Reading a nanobody interface on a cyanobacterial YlxR domain protein, one substitution at a time

The target is a YlxR domain-containing protein from Cyanophyceae, and the binder is a nanobody (VHH). Everything here is computed, not measured: the structures are models, the outcomes come from a model's view of the interface, and nobody knows yet whether any of these proteins binds.

Target sequence: MTPPRQRTTQKHKMPPGTRRCLSCRTLAPREQFWRVVRLFPSHQVVLDQGMGRSAYLCPRRECLQQAQQKNRLGKVLKTPIPPEIYATLWARITIPDPVPDTHLPNAQSDPQYRESGGHG

The site combines helical surface with a neighboring loop. Ala87, Trp90 and Ala91 of the target offer a mostly nonpolar helical patch, Glu84 adds a negative charge, Gln68 and Gln69 add polar side chains, and Thr94 and Ile95 sit in the loop.

Starting binder sequence: QVQLVESGGGLVQAGGSLRLSCAASGYTSSIAVSGWFRQAPGKEREGVAAMVVSSGRTLYADSVKGRFTISRDKGKNTVYLQMDSLKPEDTATYYCAAVVEDSSGNYSWQWGQGTQVTVSS

The two are predicted to dock like this:
């Protein structure tokens, strides 16, 4: 999948490729965040890659816990978040990983999808 | 409440194998993630392997990938760490850990007491 086209200018003074953590509101390059995606058109929720509505989260326990406690992912993505998504993110905190997992796991229940996003 | 008890540690020569076990008891249906951590003297505790219980999806630290395997016995609430091709740098106290979900849907950690693994050269 090709990278999403950039169509935004200057609305919130964000540099290109910058995203905001759903929990702590920190701005950083998108590569520093976990990405949670509601796929278009299936509305299946996946991690890291895929085409659809997205939310970004720091790979830190505090940010994940806050997002889960307040259902921030469900609210932003406008869909229920499967418990498997949260369990997978908690597993990532368990294992030292300096880069968000951009590879889909070998488990058959995890779909493979490309990076998406026609808007920023 | 969840209690975790590790076993299977010991002394082994480099290149050898060990299998660690972690028996879970109590409210084990609350376990969302099972995992293993280790801590060597003078070092920080680090995650080694994890399994998402609902799907069986596994994750491994790069330092052990291909040598260690996490698995689960569905009927006995027991999680294993098979450690093959052991190296002296794998020497550490190994801890079983679980991420458990409380009645409010919040996740927290539960820890075992640890089991010593020593790999001699």
């Amino acid at each position: 999948m090709t990278p999403p086209r950039q169509r935004t200018t200057q609305k919130h003074k964000m540099p290109p490729g910058t995203r905001r953590c759903l929990s702590c509101r920190t701005l950083a390059p998108r590569e520093q965040f976990w990405r949670v995606v509601r796929l278009f058109p299936s509305h299946q929720v996946v991690l890291d890659q895929g085409m659809g509505r997205s939310a970004y989260l720091c790979p830190r326990r505090e940010c994940l816990q806050q997002a889960q406690q307040k259902n921030r992912l469900g609210k932003v993505l406008k869909t229920p978040i499967p418990p498997e998504i949260y369990a997978t993110l908690w597993a990532r905190i368990t294992i030292p990983d300096p880069v968000p997992d951009t590879h889909l796991p070998n488990a058959q229940s995890d779909p493979q999808y490309r990076e998406s996003g026609g808007h920023g | 409440q969840v209690q975790l008890v590790e076993s299977g540690g010991g002394l082994v020569q480099a290149g050898g194998s060990l299998r660690l076990s972690c028996a879970a008891s109590g409210y084990t249906s609350s376990i969302a993630v099972s995992g293993w951590f280790r801590q060597a003297p003078g070092k920080e505790r680090e995650g080694v392997a994890a399994m998402v219980v609902s799907s069986g999806r596994t994750l491994y630290a790069d330092s052990v990938k291909g040598r260690f395997t996490i698995s689960r016995d569905k009927g006995k609430n027991t999680v294993y760490l098979q450690m093959d091709s052991l190296k002296p740098e794998d020497t550490a106290t190994y801890y079983c850990a679980a991420v458990v979900e409380d009645s409010s849907g919040n996740y927290s950690w539960q820890w075992g007491q640890g089991t010593q693994v020593t790999v001699s050269s």

In the starting model, binder CDR1 places Val33 on the helical patch. CDR2 adds Val52 and Leu59, plus hydrogen bonds from Ser54 and Ser55 to target Glu84. CDR3 brings Val99, Asn106, Tyr107 and Trp109. Each design below modifies the current lead, which at first is this starting binder.

1. Our model suggests that Asn106→Gln with Tyr107→Leu, both in CDR3, hinders recognition of the target. The current lead stays. In it, Asn106 hydrogen-bonds to target Gln69, and Tyr107 lies against Gln68 and Trp90. The model can't place the new pair reliably, so their contacts are unknown. One plausible factor is that leucine has no aromatic ring to set against Trp90, but the two substitutions can't be separated.

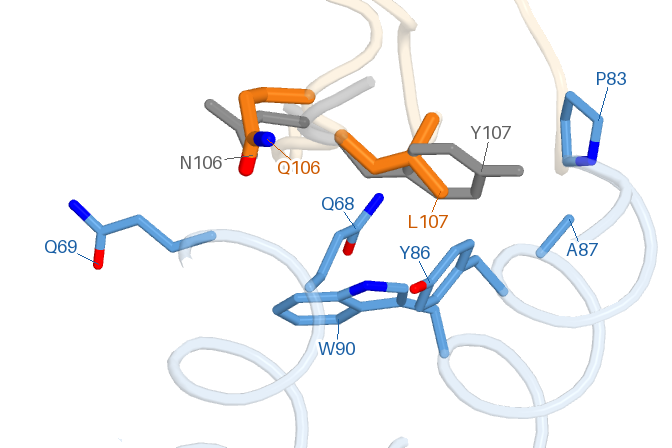
Close-up of Tyr107→Leu and Asn106→Gln, with old side chains in gray, new ones in orange, and target residues including Gln68, Gln69 and Trp90 in blue. The close-ups each come from a single predicted structure, whose polar contacts are dashed; some don't hold up in repeat predictions, and the text doesn't count them.

2. Let's talk about Arg57→Ser in CDR2 with Tyr107→Trp in CDR3. Together they are predicted to help binding greatly, and this design becomes the current lead. Arg57 made only marginal contact with target Thr88 and Asp110, and Ser57 makes no lasting contact. Trp107 keeps Gln68 and Trp90, adds Tyr86 and Ala87, and gains a hydrogen bond from its backbone to Gln65. The larger aromatic surface probably contributes, though the pose also shifts and the serine came along too.

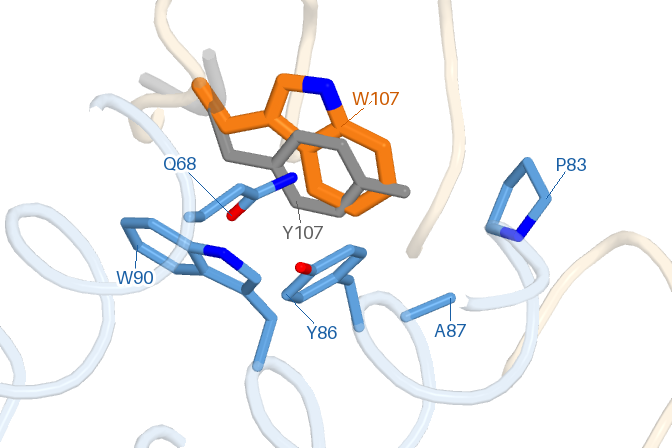
Close-up of Tyr107→Trp, the old binder laid onto the new pose, with target residues Gln68, Pro83, Tyr86, Ala87 and Trp90.

3. For the binder carrying Ala50→Asn and Ser57→Leu, both in CDR2, the modelled association with the target is favored over the current lead, so this design takes its place. Ala50 rested on target Ala91 and Thr94. Asn50 still touches Ala91, and its side chain now hydrogen-bonds to that residue's backbone, which a plain alanine side chain can't do. Leu57 only grazes Thr88. Elsewhere the pose shifts: binder Phe37 and Trp111 reach target Pro96, while Trp109 lets go of Thr94. The gain belongs to the pair.

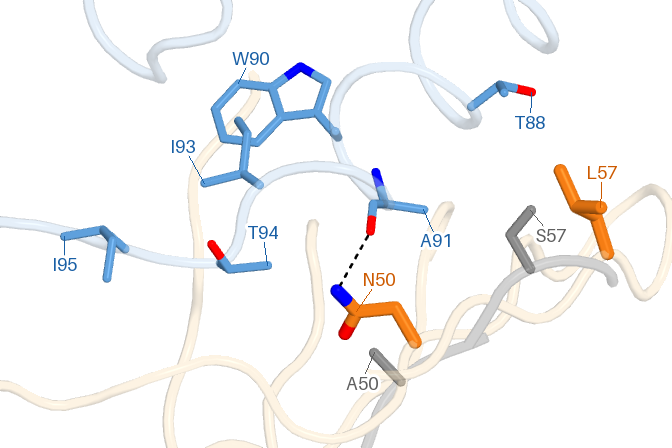
Close-up of Ala50→Asn and Ser57→Leu, with target residues including Thr88, Ala91 and Thr94.

4. Entry for Ser54→Val in CDR2 and Val99→Arg in CDR3: relative to the current lead, predicted binding deteriorates sharply, and the lead is kept. Ser54 was only brushing target Glu84 in this lead, and Val54 finds no lasting contact. Arg99 still covers Trp90 and even gains a hydrogen bond to Gln68. So the local contacts at 99 don't explain the drop. The whole pose is different, which may matter more than the one new bond.

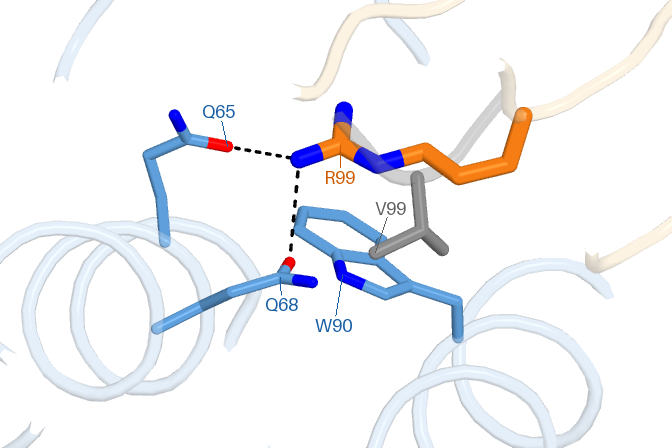
Close-up of Val99→Arg, with target residues Gln65, Gln68 and Trp90.

5. Our model suggests that Asn50→Met with Leu59→Glu, both in CDR2, strongly hinders recognition of the target. The lead is unchanged. Asn50 had its hydrogen bond to the backbone of target Ala91, and Leu59 covered Ala91 and Arg92. Neither replacement can be placed with confidence. Methionine's side chain is a poor substitute for asparagine's hydrogen bonding, which is a likely part of the loss. How much comes from Glu59 is unclear.

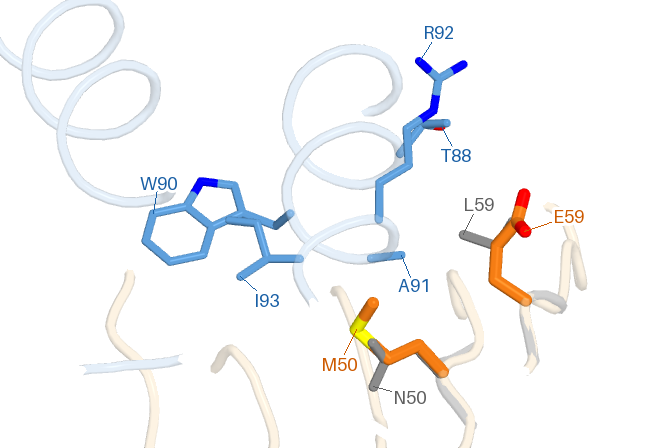
Close-up of Asn50→Met and Leu59→Glu, the variant laid onto the earlier design's pose, with target residues including Ala91 and Arg92.

6. Let's talk about Val33→Pro in CDR1 with Ser108→Asp in CDR3. The model expects this to hurt binding to the target badly, so the current lead remains. Val33 sits against target Ala87 and Ala91, while Ser108 has only a light touch on Gln65 and Trp90. The replacements have no trustworthy position. Proline restricts the backbone, which could disturb CDR1, but the added negative charge at 108 may be involved as well.

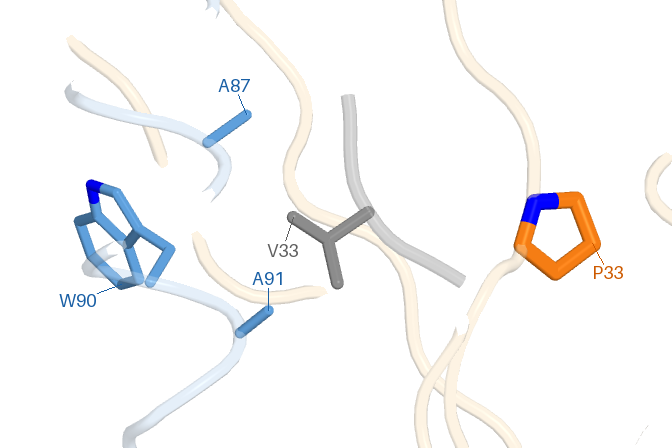
Close-up of Val33→Pro, the variant laid onto the earlier design's pose, with target residues Ala87, Trp90 and Ala91.

7. For the binder carrying Val52→Ile in CDR2 and Trp107→Tyr in CDR3, the predicted association with the target is heavily disfavored relative to the current lead, which stands. Val52 rests on target Ala87. Trp107 spans Gln68, Pro83, Tyr86, Ala87 and Trp90, and its backbone bonds to Gln65. The variant's own contacts are too uncertain to read. Tyrosine's smaller aromatic surface may cover less of this patch, but isoleucine's share is unknown.

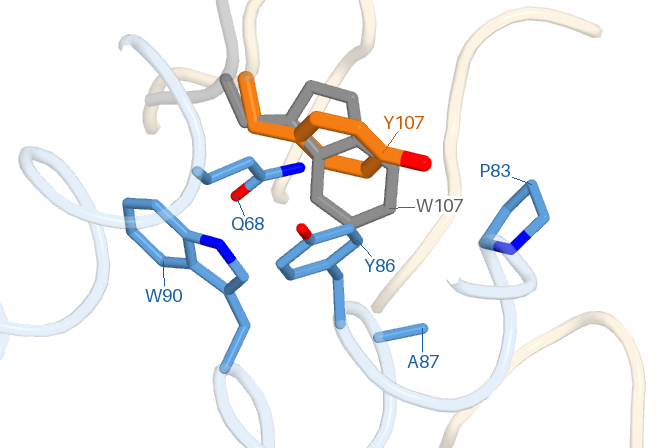
Close-up of Trp107→Tyr, the variant laid onto the earlier design's pose, with target residues including Gln68, Tyr86, Ala87 and Trp90.

8. Entry for Val33→Ile in CDR1 and Asn106→Val in CDR3: relative to the current lead, predicted binding deteriorates by a wide margin, and the lead holds. Val33 contacts target Ala87 and Ala91, and Asn106 lies along Gln69. With no dependable placement for either new residue, the contacts can't say which one matters. Valine does remove a polar side chain facing a polar glutamine, a possible cost.

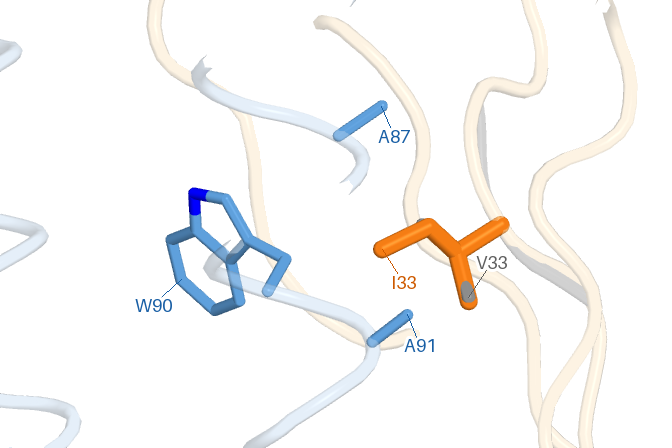
Close-up of Val33→Ile, the variant laid onto the earlier design's pose, with target residues Ala87, Trp90 and Ala91.

9. Our model suggests that Val52→Pro in CDR2 with Asn106→Asp in CDR3 strongly hinders recognition of the target. The same lead goes forward. The contacts at stake are Val52 on target Ala87 and Asn106 on Gln69, and the model gives no clear view of what replaces them. Proline's rigidity could upset CDR2, but Asp106 also introduces a charge, so the cause stays open.

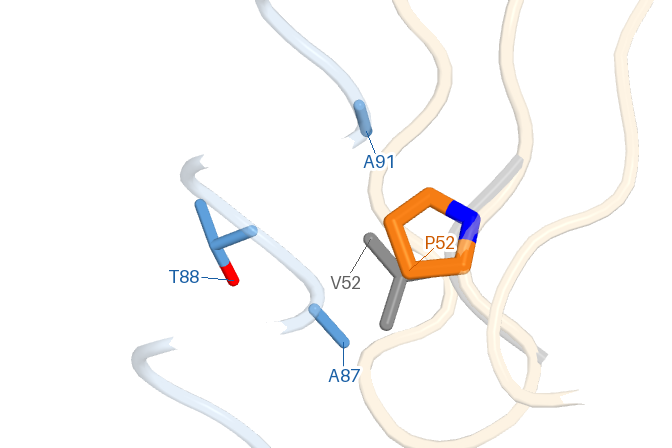
Close-up of Val52→Pro, the variant laid onto the earlier design's pose, with target residues Ala87, Thr88 and Ala91.

10. Let's talk about Val99→Leu with Trp107→Tyr, both in CDR3. The prediction is that they hurt binding to the target severely, and the lead is retained. Leu99 stays on target Trp90, just as Val99 did. Tyr107 keeps Ala87 and Trp90 but loses Gln68, Pro83, Tyr86 and the backbone hydrogen bond to Gln65. The shifted pose also costs Phe37's contact with Pro96, Gly47's backbone pairing with Thr94 and Asn106's contact with Gln69. The smaller ring at 107 is a reasonable suspect, not a proven one.

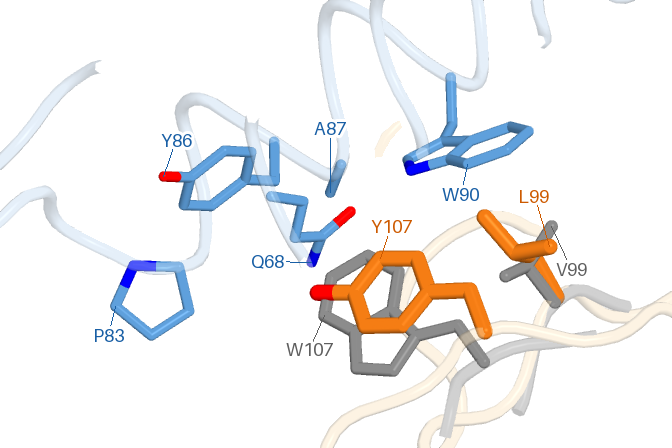
Close-up of Trp107→Tyr and Val99→Leu, the old binder laid onto the new pose, with target residues including Gln68, Tyr86, Ala87 and Trp90.

11. For the binder carrying Val99→Glu and Trp109→Ala, both in CDR3, the modelled association with the target is strongly disfavored relative to the current lead, which carries on. Val99 and Trp109 both lie against target Trp90. The new contacts can't be resolved, but the chemistry is suggestive: one substitution puts a charge where a nonpolar side chain was, and the other removes an aromatic ring. Either could do damage.

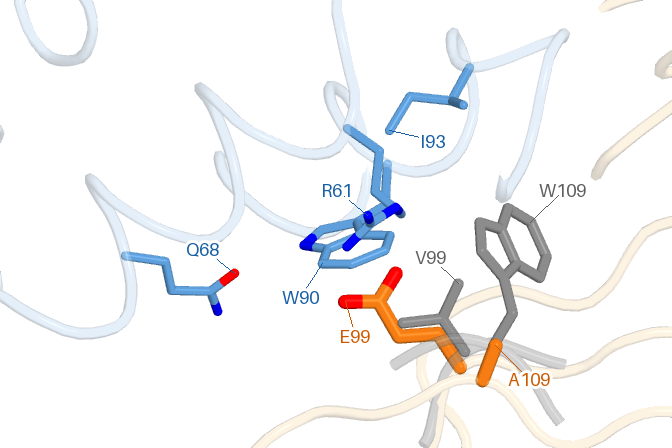
Close-up of Val99→Glu and Trp109→Ala, the variant laid onto the earlier design's pose, with target residues Arg61, Gln68, Trp90 and Ile93.

12. Entry for Asn50→Phe and Val52→Ala, both in CDR2: relative to the current lead, predicted binding deteriorates greatly, and the lead survives. Asn50 supplies the side-chain hydrogen bond to the backbone of target Ala91, and Val52 covers Ala87. The replacements can't be positioned reliably. Phenylalanine can't make that side-chain hydrogen bond and is much bulkier, while alanine offers less nonpolar surface. The design doesn't tell us which effect dominates.

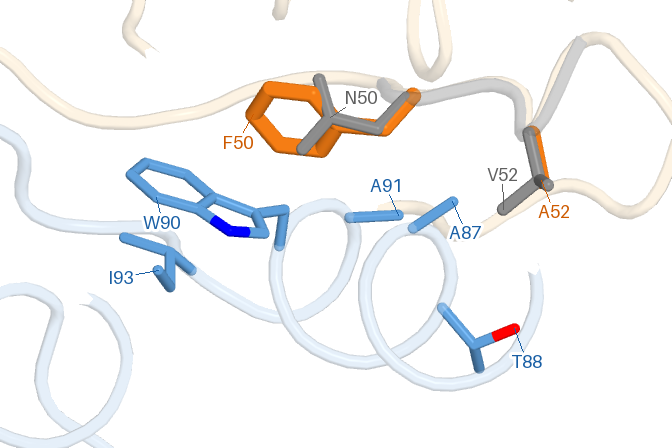
Close-up of Asn50→Phe and Val52→Ala, the variant laid onto the earlier design's pose, with target residues including Ala87 and Ala91.

13. Our model suggests that Trp107→Tyr with Ser108→Tyr, both in CDR3, greatly hinders recognition of the target. The lead is untouched. Here Tyr107 retains the backbone hydrogen bond to target Gln65 and its contacts with Gln68 and Trp90, but Pro83, Tyr86 and Ala87 are gone. Tyr108 has no lasting contact, and Trp109 comes off Trp90. Val52 gains Thr88 as the pose shifts. Reduced aromatic coverage fits the result, although bulk at 108 may add to it.

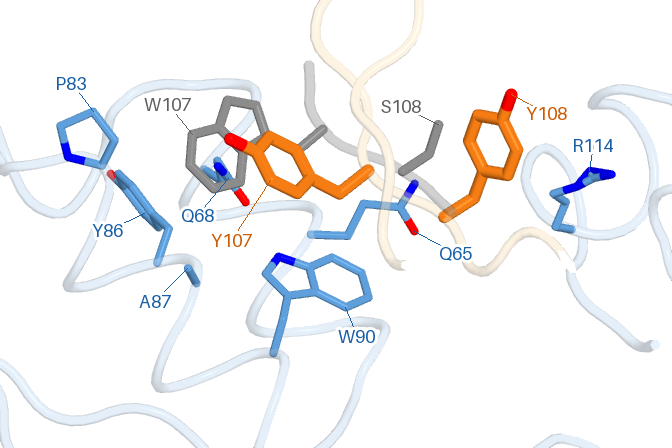
Close-up of Trp107→Tyr and Ser108→Tyr, with target residues including Gln65, Gln68, Tyr86, Ala87 and Trp90.

14. Let's talk about Leu59→Gly in CDR2 with Ser108→Glu in CDR3. They are predicted to hurt binding to the target by a large margin, leaving the current lead in place. Leu59 covers target Ala91 and Arg92, whereas Ser108 is peripheral to Gln65 and Trp90. No reliable contacts are available for the new residues. Glycine has no side chain to replace leucine's nonpolar cover, a likely loss, but Glu108 can't be cleared.

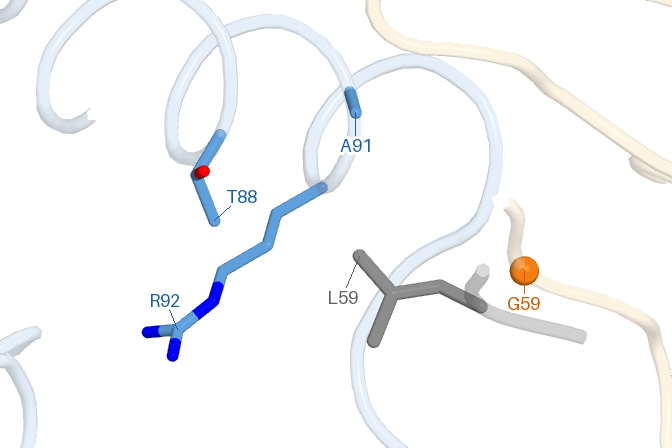
Close-up of Leu59→Gly, with target residues Thr88, Ala91 and Arg92.

15. For the binder carrying Ala32→Ile in CDR1 and Trp109→Phe in CDR3, the predicted association with the target is favored over the current lead, and this design replaces it. Ala32 only skimmed target Ala87, and Ile32 now sits firmly against it. Trp109 touched Trp90, while Phe109 keeps that contact and adds Arg61, Ile93 and Pro96. Phenylalanine preserves an aromatic ring, and isoleucine brings more nonpolar surface. The pose shifts too, so credit is shared.

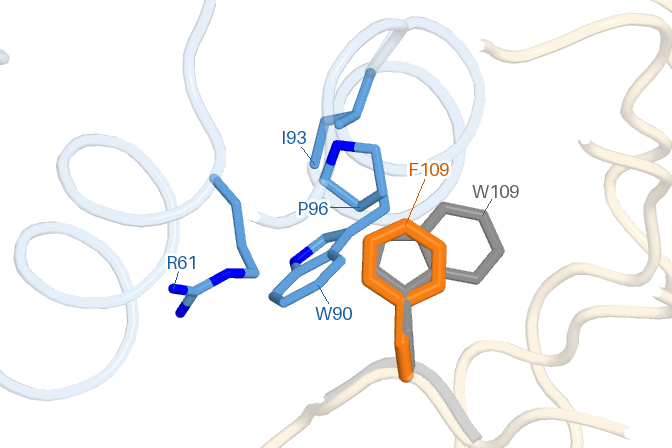
Close-up of Trp109→Phe, the old binder laid onto the new pose, with target residues Arg61, Trp90, Ile93 and Pro96.

That last design is the overall best, predicted to be far better than the starting binder. It carries Ile32, Asn50, Leu57, Trp107 and Phe109.

Final binder sequence: QVQLVESGGGLVQAGGSLRLSCAASGYTSSIIVSGWFRQAPGKEREGVANMVVSSGLTLYADSVKGRFTISRDKGKNTVYLQMDSLKPEDTATYYCAAVVEDSSGNWSFQWGQGTQVTVSS

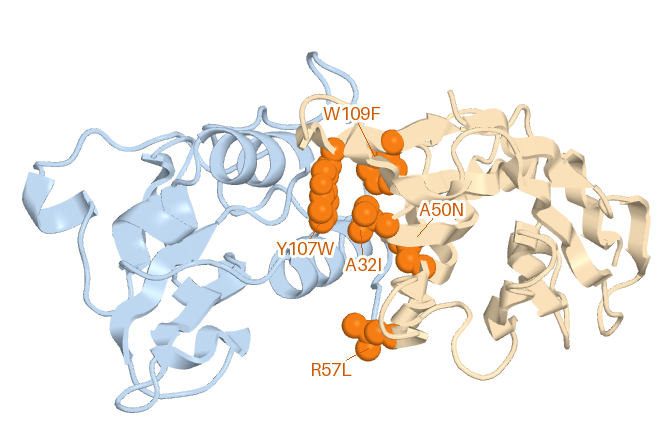
The whole final complex, with the target in pale blue, the binder in pale orange, and side chains that differ from the start as orange spheres.

So what does this target want from a binder? The predictions favor a broad, largely nonpolar surface over Ala87, Trp90 and Ala91, with a few well-placed hydrogen bonds.

Position 107 has the most consistent record. Tryptophan is favored, and every design that returned it to tyrosine fell far behind, though always with a second substitution. At 109 an aromatic side chain looks right: phenylalanine appears in the best design, while alanine appears in a poor one. At 50, asparagine suits the backbone of Ala91, and methionine and phenylalanine both came with large losses.

Keep valine at 33, 52 and 99, and leucine at 59. Every replacement tried there landed in a worse design, even similar nonpolar ones at 33, 52 and 99, but none was tested alone. Isoleucine at 32 and leucine at 57 arrived in improved pairs, so their own value is less certain. Ser54 and Ser55 hydrogen-bond to Glu84 in the final model, which makes them sensible to keep.

What to avoid, on these predictions: charge at 59, 99 or 108, proline at 33 or 52, and trimming the aromatic surface at 107. Asn106 is best left alone too, since glutamine, valine and aspartate all appeared in losing pairs. And a new hydrogen bond isn't enough by itself: Arg99 gained one in a design that ranked far lower.